# Editing a nanobody against a bacterial response regulator receiver domain-containing protein

Target sequence, which may be one domain of the protein: MVQAPTLLLIDDDADDQEIFSIALQNISTLIRFVISDNCKEALEKLTKDKMFKPDFIFLDLNMPGMSGSQCLAEIKKQKRLKHIPVIIYTTSSGQRDKEETKKLGANYFLTKPTDINKLITILKKILSGEEKFVEAQ

Starting nanobody, numbered sequentially along the chain: QVQLVESGGGVVQPGRSLRLSCAASGFTISNYTLGWYRQAPGKQRELVAYIIIPISIIRYADSVKGRFTISRDNSKNTMYLQMNSLKPEDTAVYYCARIDNDYNNPDYWGQGTQVTVSS

A model of the two together, with the target as the first chain:
């Protein structure tokens, strides 16, 4: 059995979730897309189902409850999960957030584009080049 | 007209290697998701490997992971399947296919090439 590539988005904003979904569908309908509204839900999926292993995690920093930075730290503590690329996907553009998330092990920092075509372009680059997406924007 | 033509099949002993080719015409392979499928006698056709375009993500069936490698040469409009450490269980007709949105129902199929692994 061949498993489809899986992308997990952790983001509580329904509009941002929908924009991301549209952008991803424009790139490929063959990628399995999973959404969690918050980190607690995401961590439960990731830890309870050992067969659930996303190829990419996109993580918003600005969520109620457990913050995105706390979520990133929890993911990177898990031996099974720490090697999954985590891309920060957030409205924040502050240098402090970029530096903090890089220290915590984020692979890339993406400020949410205002233009869906820019999002599609950036996602293509991130998804297609495993080594190349480690660079911060 | 879209055409896919497989070649490189044959009879080999276990442990040996073969390289399959899939020559495409009527479209540019760099713009489309392509896959290799196989069908053993009395079995359903199964997906073996594929490369998702435009993001170039590659996936393999668990039964061939580490032994088979998919690749392509865009200048020849040709996809390849390098099959190493072949086992009798790999005996099948191998097909290349162009995939749109459903791995189970590709748009176009090649005619297939027979691979037989026997001692």
């Amino acid at each position: 059995m061949v498993q489809a590539p899986t992308l997990l988005l952790i983001d509580d904003d329904a509009d941002d979730q929908e924009i991301f979904s549209i952008a991803l569908q424009n790139i490929s309908t063959l990628i399995r897309f999973v959404i969690s509204d918050n980190c607690k839900e995401a961590l439960e999926k990731l830890t309870k189902d050992k067969m659930f292993k996303p190829d990419f995690i996109f993580l918003d920093l600005n969520m109620p409850g457990m913050s995105g930075s706390q979520c990133l730290a929890e993911i990177k503590k898990q031996k099974r999960l720490k090697h999954i690329p985590v891309i920060i996907y957030t409205t924040s553009s502050g240098q402090r957030d970029k530096e903090e998330t890089k220290k915590l092990g984020a692979n890339y920092f993406l400020t949410k584009p205002t233009d869906i075509n820019k999002l599609i372009t950036i996602l293509k680059k991130i998804l297609s080049g495993e080594e190349k997406f480690v660079e911060a924007q | 007209q879209v055409q896919l033509v497989e070649s490189g099949g044959g009879v080999v002993q276990p442990g040996r290697s073969l390289r399959l080719s899939c020559a495409a015409s009527g479209f540019t392979i760099s713009n489309y998701t392509l896959g290799w499928y196989r069908q053993a006698p009395g079995k359903q056709r199964e997906l073996v490997a594929y490369i998702i375009i435009p993001i170039s993500i590659i996936r393999y069936a668990d039964s061939v992971k580490g032994r088979f490698t998919i690749s392509r040469d865009n200048s020849k409009n040709t996809m390849y399947l390098q099959m190493n450490s072949l086992k009798p269980e790999d005996t099948a007709v191998y097909y290349c296919a162009r995939i749109d949105n459903d791995y189970n129902n590709p748009d176009y199929w090649g005619q297939g090439t027979q691979v037989t692994v026997s001692s």

The structures here are computed rather than measured, so read every effect on binding as a prediction.

## Round 1: What does Asp102→Glu do in the nanobody's CDR3?

Predicted affinity falls. In the starting design, Asp102 only grazes the target's Leu30. Glutamate keeps the negative charge and adds one methylene, yet the variant cannot be placed on the target with confidence. So faint a contact does not explain the loss. The starting design remains the parent, the best design so far and the base for the next edit.

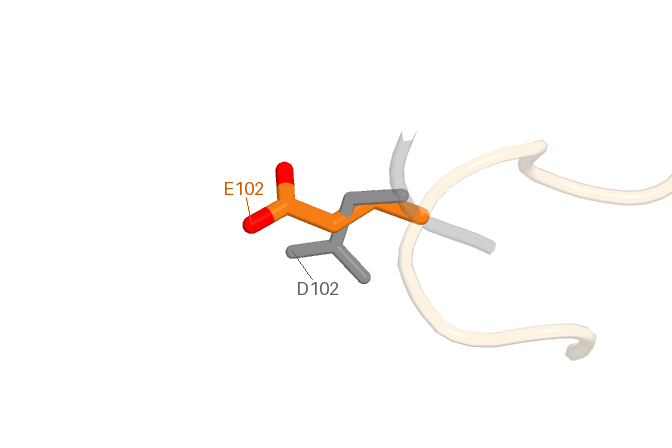
Asp102→Glu, with the old side chain gray and the new one orange; target residues, blue in these close-ups, are too distant to appear here. Here and below, any dashes link polar atoms that lie close in one sampled model; some don't hold up in repeat predictions, and the text doesn't count them.

## Round 2: How does Asp100→Tyr + Asn101→His fare?

This variant is expected to be a stronger binder. The old CDR3 residues, both small and polar, merely brush Thr29 and Leu30 in a target loop. With rings in their place, Tyr100 hydrogen-bonds to Thr29 through its own backbone, and His101 rests against the same threonine.

In CDR2, Ile52 loses contact with target Leu30, and Pro54 with target Ile27. The closer fit around Thr29 plausibly outweighs those losses, though neither edit can be credited alone. Both carry forward into the new parent.

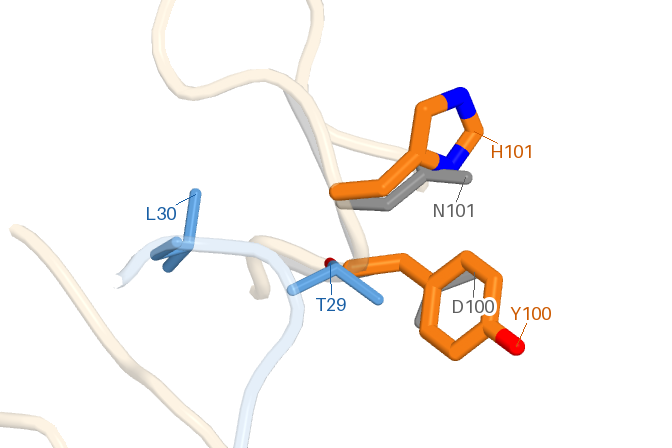
Asp100→Tyr + Asn101→His beside target Thr29 and Leu30.

## Round 3: What happens with Arg59→Asn?

The edit is predicted to be deleterious. Arg59, in CDR2, lies against the target's Pro5 and forms a salt bridge with its Asp55. Asparagine is polar too, but shorter and uncharged, and the variant has no reliable modelled pose. Losing the charge pair is a likely cause, and the parent keeps its arginine.

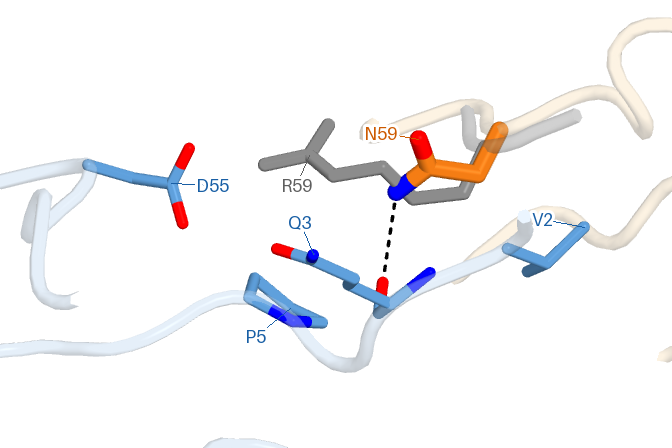
Arg59→Asn with target Val2, Gln3, Pro5 and Asp55.

## Round 4: What comes of Thr33→Tyr + Arg59→Phe?

Predicted affinity falls sharply. The parent's Thr33, in CDR1, touches target Leu30, and tyrosine needs much more room there. Phenylalanine at 59 could in principle cover target Pro5, but offers no charge to Asp55. No convincing complex emerges, and the loss cannot be divided between the edits. Neither is kept.

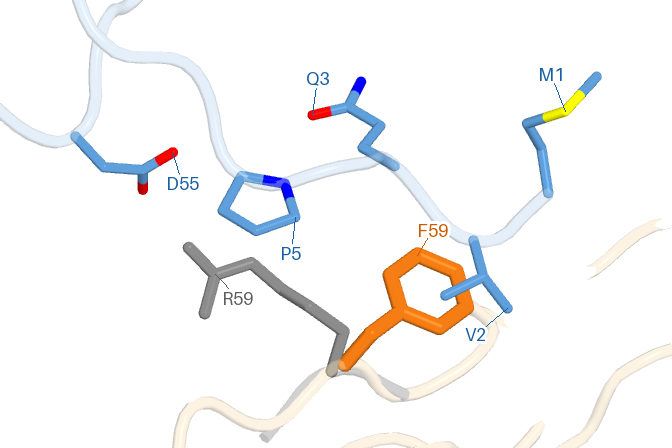
Arg59→Phe laid onto the parent's pose, near target Val2, Gln3, Pro5 and Asp55.

## Round 5: What about Arg59→Tyr on its own?

This variant is far less likely to bind, by the model. Tyrosine's hydroxyl can donate a hydrogen bond to a carboxylate, but it cannot recreate arginine's salt bridge with target Asp55, and the nanobody's placement becomes uncertain. With binder Thr33 untouched, an aromatic swap at 59 is enough for a large predicted loss. The parent stands.

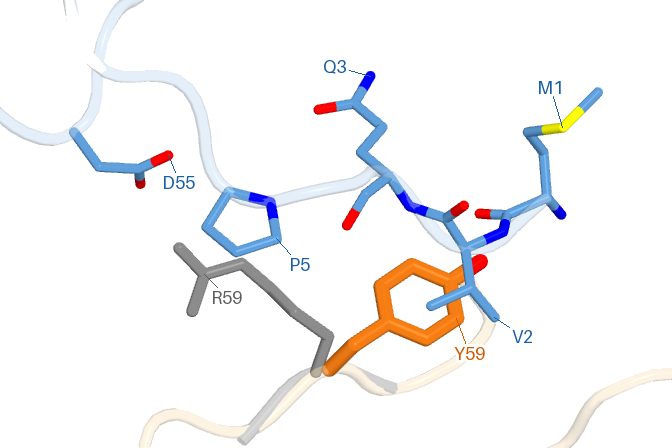
Arg59→Tyr overlaid on the parent's pose, with target Val2, Gln3, Pro5 and Asp55.

## Round 6: Does Tyr103→Phe help or hurt?

Predicted affinity rises. In the parent, this CDR3 tyrosine makes only glancing contact with target Val2, Ala4 and Leu30. Phenylalanine, the same ring without the hydroxyl, settles against Ala4 and Leu30. Both have nonpolar side chains, so removing a group that prefers water or a hydrogen-bond partner probably suits the patch. Although binder His101 loses its packing against target Thr29, the Phe103 variant becomes the parent.

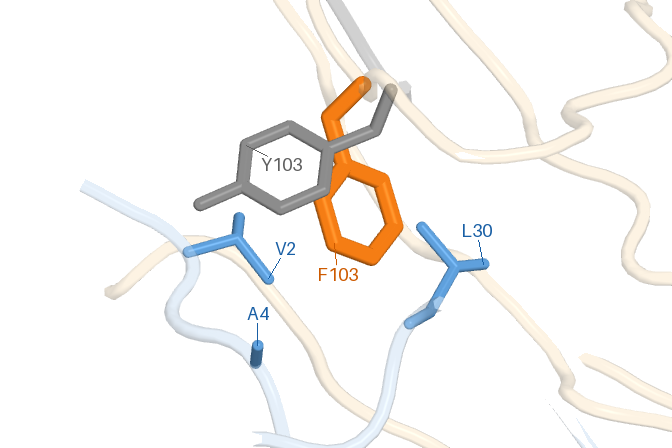
Tyr103→Phe next to target Val2, Ala4 and Leu30.

## Round 7: Where does Tyr50→Ser + Tyr100→Val lead?

The pair is predicted to be strongly deleterious. Tyr50, in CDR2, lies against target Val2 and Pro5 and hydrogen-bonds to the backbone of Gln3. Tyr100, in CDR3, now both leans on target Thr29 and bonds to it through the binder's backbone.

With both rings gone, the model finds no dependable arrangement. Serine has a hydroxyl but little reach, and valine offers less surface while branching close to the backbone. Either change could be responsible, and both are dropped.

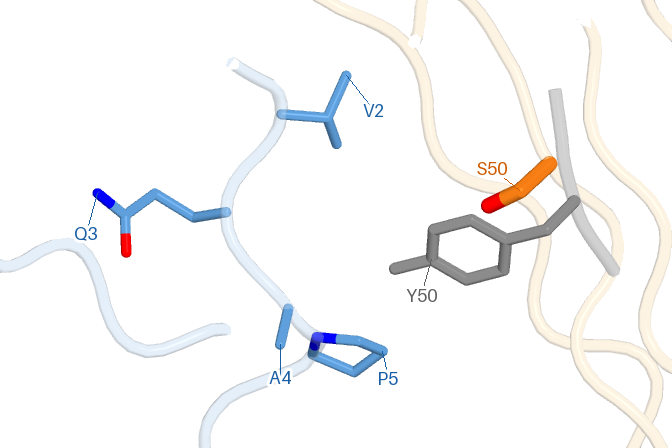
Tyr50→Ser with target Val2, Gln3, Ala4 and Pro5.

## Round 8: How does Tyr50→Val compare with the parent?

It is expected to be a weaker binder. Valine is hydrophobic but short: it just skims target Val2, giving up tyrosine's contact with Pro5 and its hydrogen bond to the Gln3 backbone.

Other CDR2 contacts shift as well. Ile52 picks up target Leu30 and Pro54 picks up target Ile27, while Ile55 trades target Ile27 and Lys124 for Ile31. These gains apparently do not cover the losses, so Tyr50 stays.

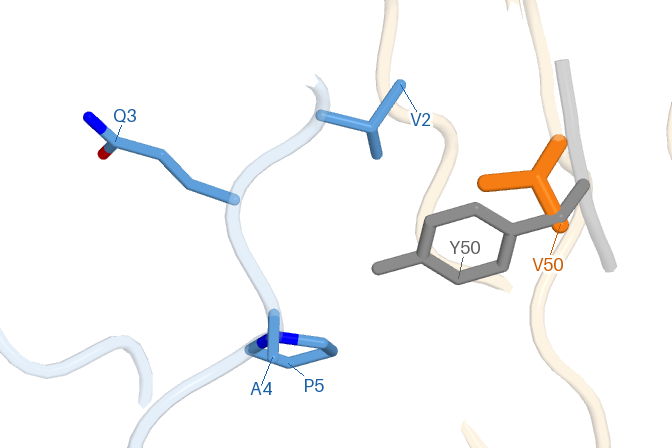
Tyr50→Val facing the target stretch from Val2 to Pro5.

## Round 9: What is the effect of Tyr50→Lys?

Predicted affinity drops steeply. Lysine has length and a hydrogen-bond donor, but it replaces a flat ring with a flexible, charged chain beside the target's nonpolar Val2 and Pro5. The resulting pose is too uncertain to read. Taken with serine and valine, this suggests that the site favors tyrosine's combination of packing surface and a well-placed hydroxyl. The parent is unchanged.

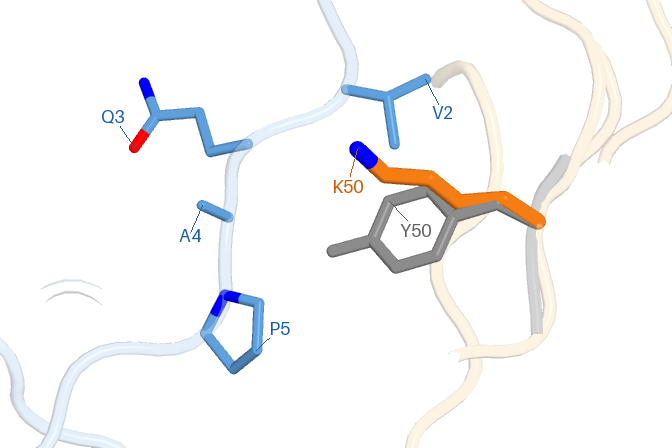
Tyr50→Lys laid onto the parent's pose, alongside target Val2, Gln3, Ala4 and Pro5.

## Round 10: What does Phe103→Met change?

The edit is predicted to be beneficial. Methionine keeps phenylalanine's contacts with target Ala4 and Leu30 and also reaches Gln3. Its flexible, nonpolar chain may follow this surface better than a rigid ring can.

Nearby, binder Tyr50 and Ile52 gain contact with target Leu30, and binder His101 returns to target Thr29. In exchange, binder Thr33 leaves Leu30, and Tyr50 leaves target Pro5. Some of the benefit may come from this wider repacking. Met103 joins the parent.

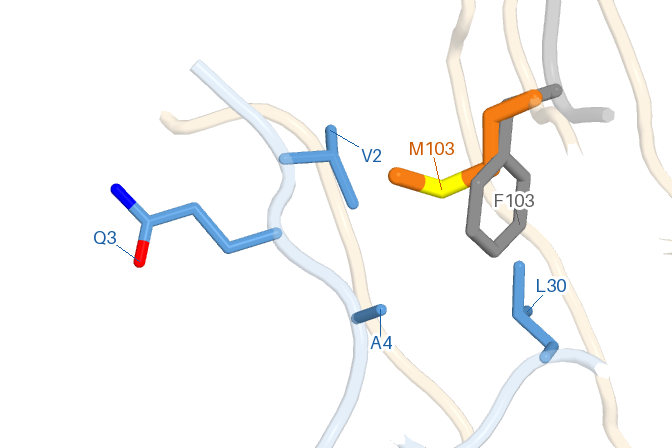
Phe103→Met among target Val2, Gln3, Ala4 and Leu30.

## Round 11: How does Ile57→Trp + Met103→Ile play out?

By the model, this variant is much less likely to bind. The parent's Ile57, in CDR2, touches Phe56 on a target strand. Tryptophan spreads across target Pro5, Ile31, Asp55, Phe56 and Leu127, and hydrogen-bonds to the Leu127 backbone.

Ile103, however, loses methionine's hold on target Gln3 and Ala4 and scarcely reaches Leu30. Binder Tyr50 loses its Gln3 hydrogen bond and Leu30 contact, and binder Ile55 parts from target Ile27. Extra contact at one position seems unable to offset disruption elsewhere, though the edits are not tested separately. Neither carries forward.

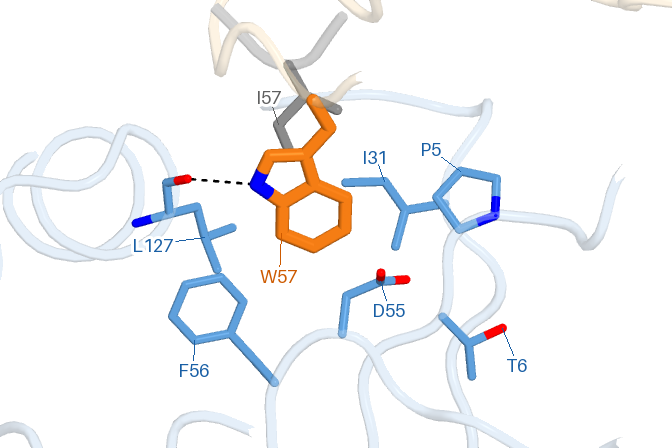
Ile57→Trp with target Pro5, Ile31, Asp55, Phe56 and Leu127.

## Round 12: What follows from Arg59→Ala + Met103→Gln?

A much weaker binder is expected. In this parent, Arg59 hydrogen-bonds to the backbone of target Gln3 as well as pairing with Asp55, and alanine's methyl group can do neither. Glutamine is close to methionine in size but brings a polar amide to target Ala4 and Leu30. Both changes could plausibly hurt, but they come together and yield no trustworthy pose. Both are set aside.

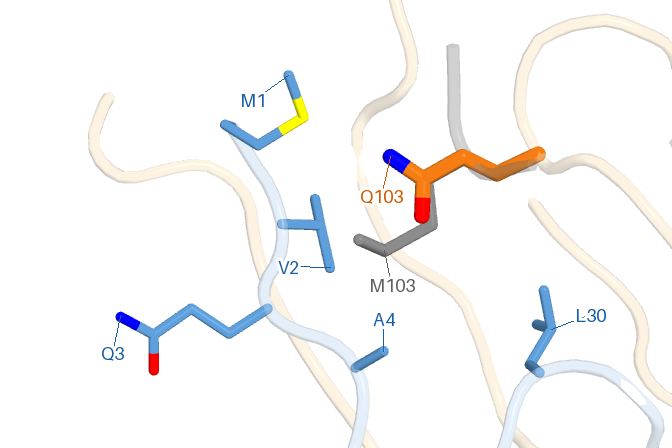
Met103→Gln near target Val2, Gln3, Ala4 and Leu30.

## Round 13: How does the design respond to Ile55→Tyr?

Its predicted affinity falls a long way. The binder's Ile55, in CDR2, nestles against Ile27, Lys124, Leu127 and Ser128 on the target's helices. Tyrosine is longer, flatter and polar at its tip, and may not fit a space that suits a compact aliphatic group. That remains an inference, since the variant does not dock convincingly. Ile55 is retained.

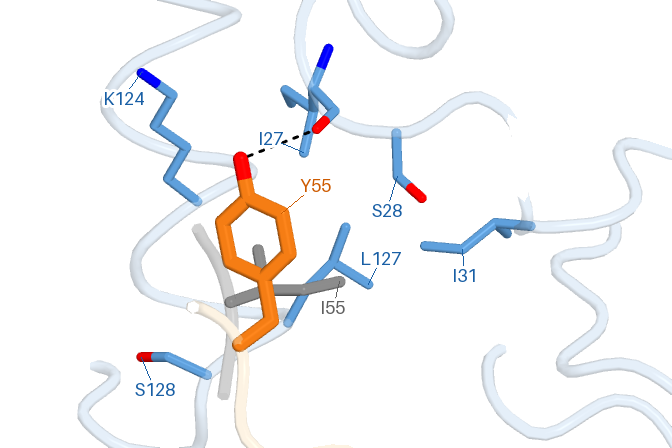
Ile55→Tyr amid target Ile27, Ile31, Lys124, Leu127 and Ser128.

## Round 14: Does Ile52→Leu make a difference?

It is predicted to be highly deleterious. Leucine keeps this CDR2 position's contacts with target Pro5 and Leu30 and even adds Ile31, so the local contacts do not explain the result.

The cost may lie with its neighbors. Despite some gains elsewhere, binder Ile55 loses target Ile27 and Lys124, and binder Tyr50 exchanges target Leu30 for Pro5. Moving a methyl branch may be enough to change how the loop sits. The parent keeps Ile52.

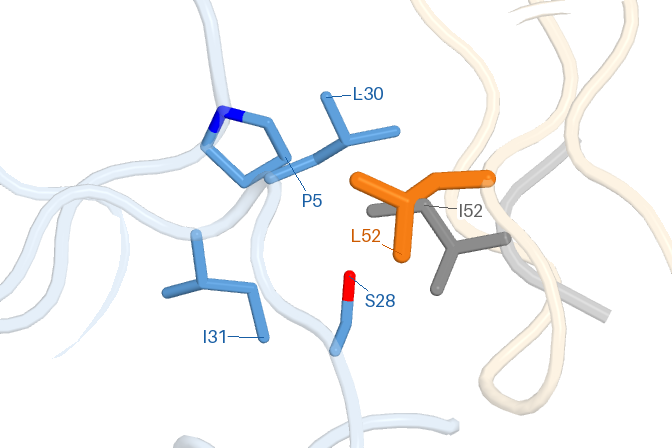
Ile52→Leu with target Pro5, Ser28, Leu30 and Ile31.

## Round 15: What does Tyr50→Thr bring?

The model makes this variant far less likely to bind. Tyr50 contacts target Val2 and Leu30 and bonds to the Gln3 backbone, whereas threonine manages only a light touch on Val2. Its hydroxyl presumably sits too close to the binder's backbone to stand in for tyrosine's. Among other shifts, binder Ile55 slips off target Ile27 and Lys124, and binder Tyr100 stops packing against target Thr29. The edit is discarded.

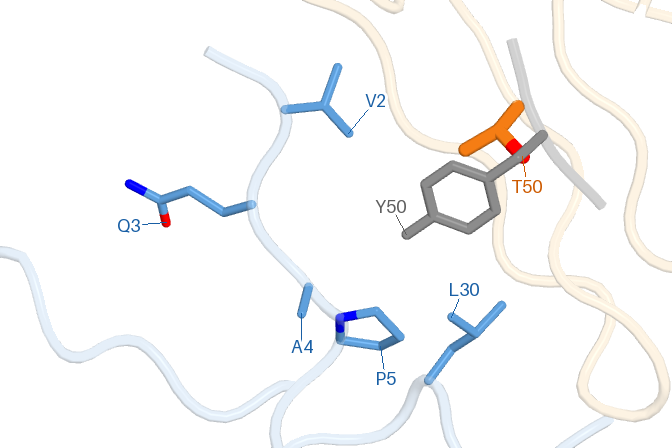
Tyr50→Thr beside target Val2, Gln3, Ala4, Pro5 and Leu30.

## Round 16: How does Ile52→Val + Ile57→Met turn out?

The result is expected to be a far weaker binder. Valine, one carbon smaller, gives up firm contact with target Pro5 and Leu30 and only brushes Pro5 and Ser28. Met57 keeps target Phe56 and adds Pro5.

Binder Tyr50, Ile55 and Tyr100 also lose packing against target Leu30, Ile27 and Thr29, respectively. A need for isoleucine's shape at 52 would fit both this round and the leucine variant, but Met57 may contribute. Neither edit is adopted.

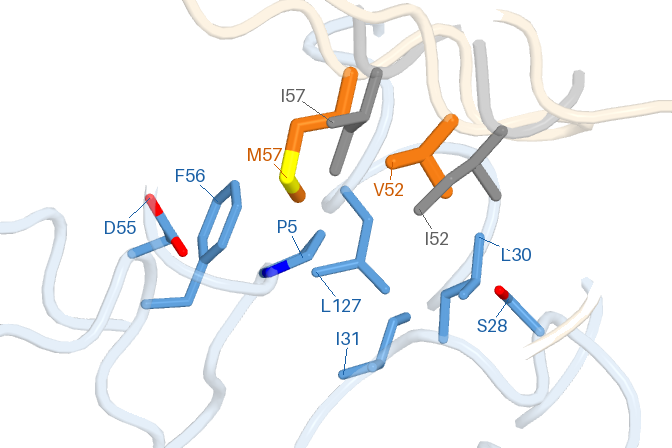
Ile52→Val + Ile57→Met with target Pro5, Ser28, Leu30 and Phe56.

## Round 17: What happens with Arg59→Ile?

Predicted affinity falls heavily. Isoleucine's side chain can supply neither the salt bridge to target Asp55 nor the hydrogen bond to the Gln3 backbone, and the model cannot settle on a binding mode. Every replacement tried at 59 removes the positive charge, which is the simplest shared explanation. Arg59 stays.

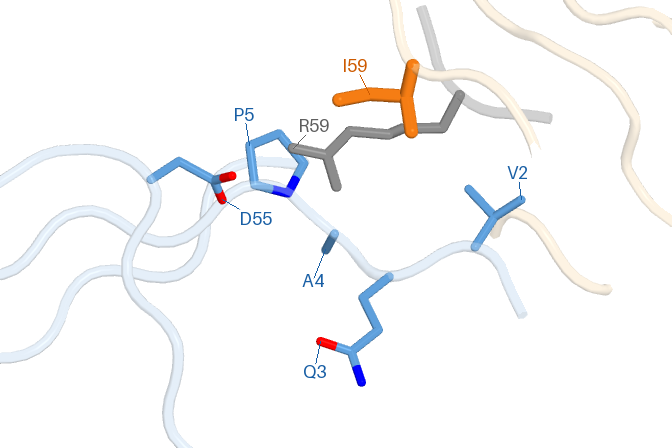
Arg59→Ile near target Val2, Gln3, Ala4, Pro5 and Asp55.

## The best design: Asp100→Tyr + Asn101→His + Tyr103→Met

The parent from round 10 is the best overall and is expected to be a much stronger binder than the start, although its predicted interface is only moderately confident.

Its sequence: QVQLVESGGGVVQPGRSLRLSCAASGFTISNYTLGWYRQAPGKQRELVAYIIIPISIIRYADSVKGRFTISRDNSKNTMYLQMNSLKPEDTAVYYCARIYHDMNNPDYWGQGTQVTVSS

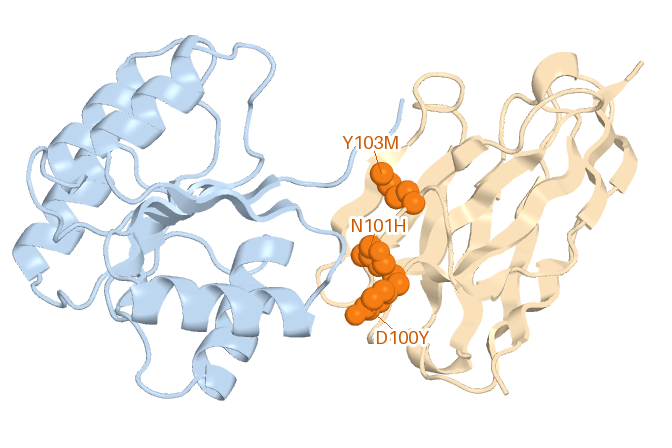
The whole final complex, with the target pale blue, the nanobody pale orange and the side chains that differ from the start as orange spheres.

## What this target wants from a binder

The predictions favor closely fitted nonpolar packing, anchored by a few polar bonds. CDR2 carries much of it. Tyrosine at 50 covers target Val2 and Leu30 while reaching the Gln3 backbone, and arginine at 59 supplies a long, positive partner for target Asp55. Isoleucine is preferred at 52, against target Pro5 and Leu30, and at 55, against the helices. Ile57 meets target Phe56 and framework Leu47 meets target Val2, though neither is tested alone.

In CDR3, the predictions favor Tyr100 and His101 together beside target Thr29. At 103 they favor a nonpolar side chain that reaches target Ala4 and Leu30, with methionine ahead of phenylalanine and phenylalanine ahead of tyrosine.

By the model, the things to avoid are removing the charge at binder position 59, placing a short or charged residue at 50, putting tyrosine at 55 and lengthening Asp102 to glutamate. Even a swap as conservative as Ile52→Leu can add a contact and still sharply lower predicted affinity.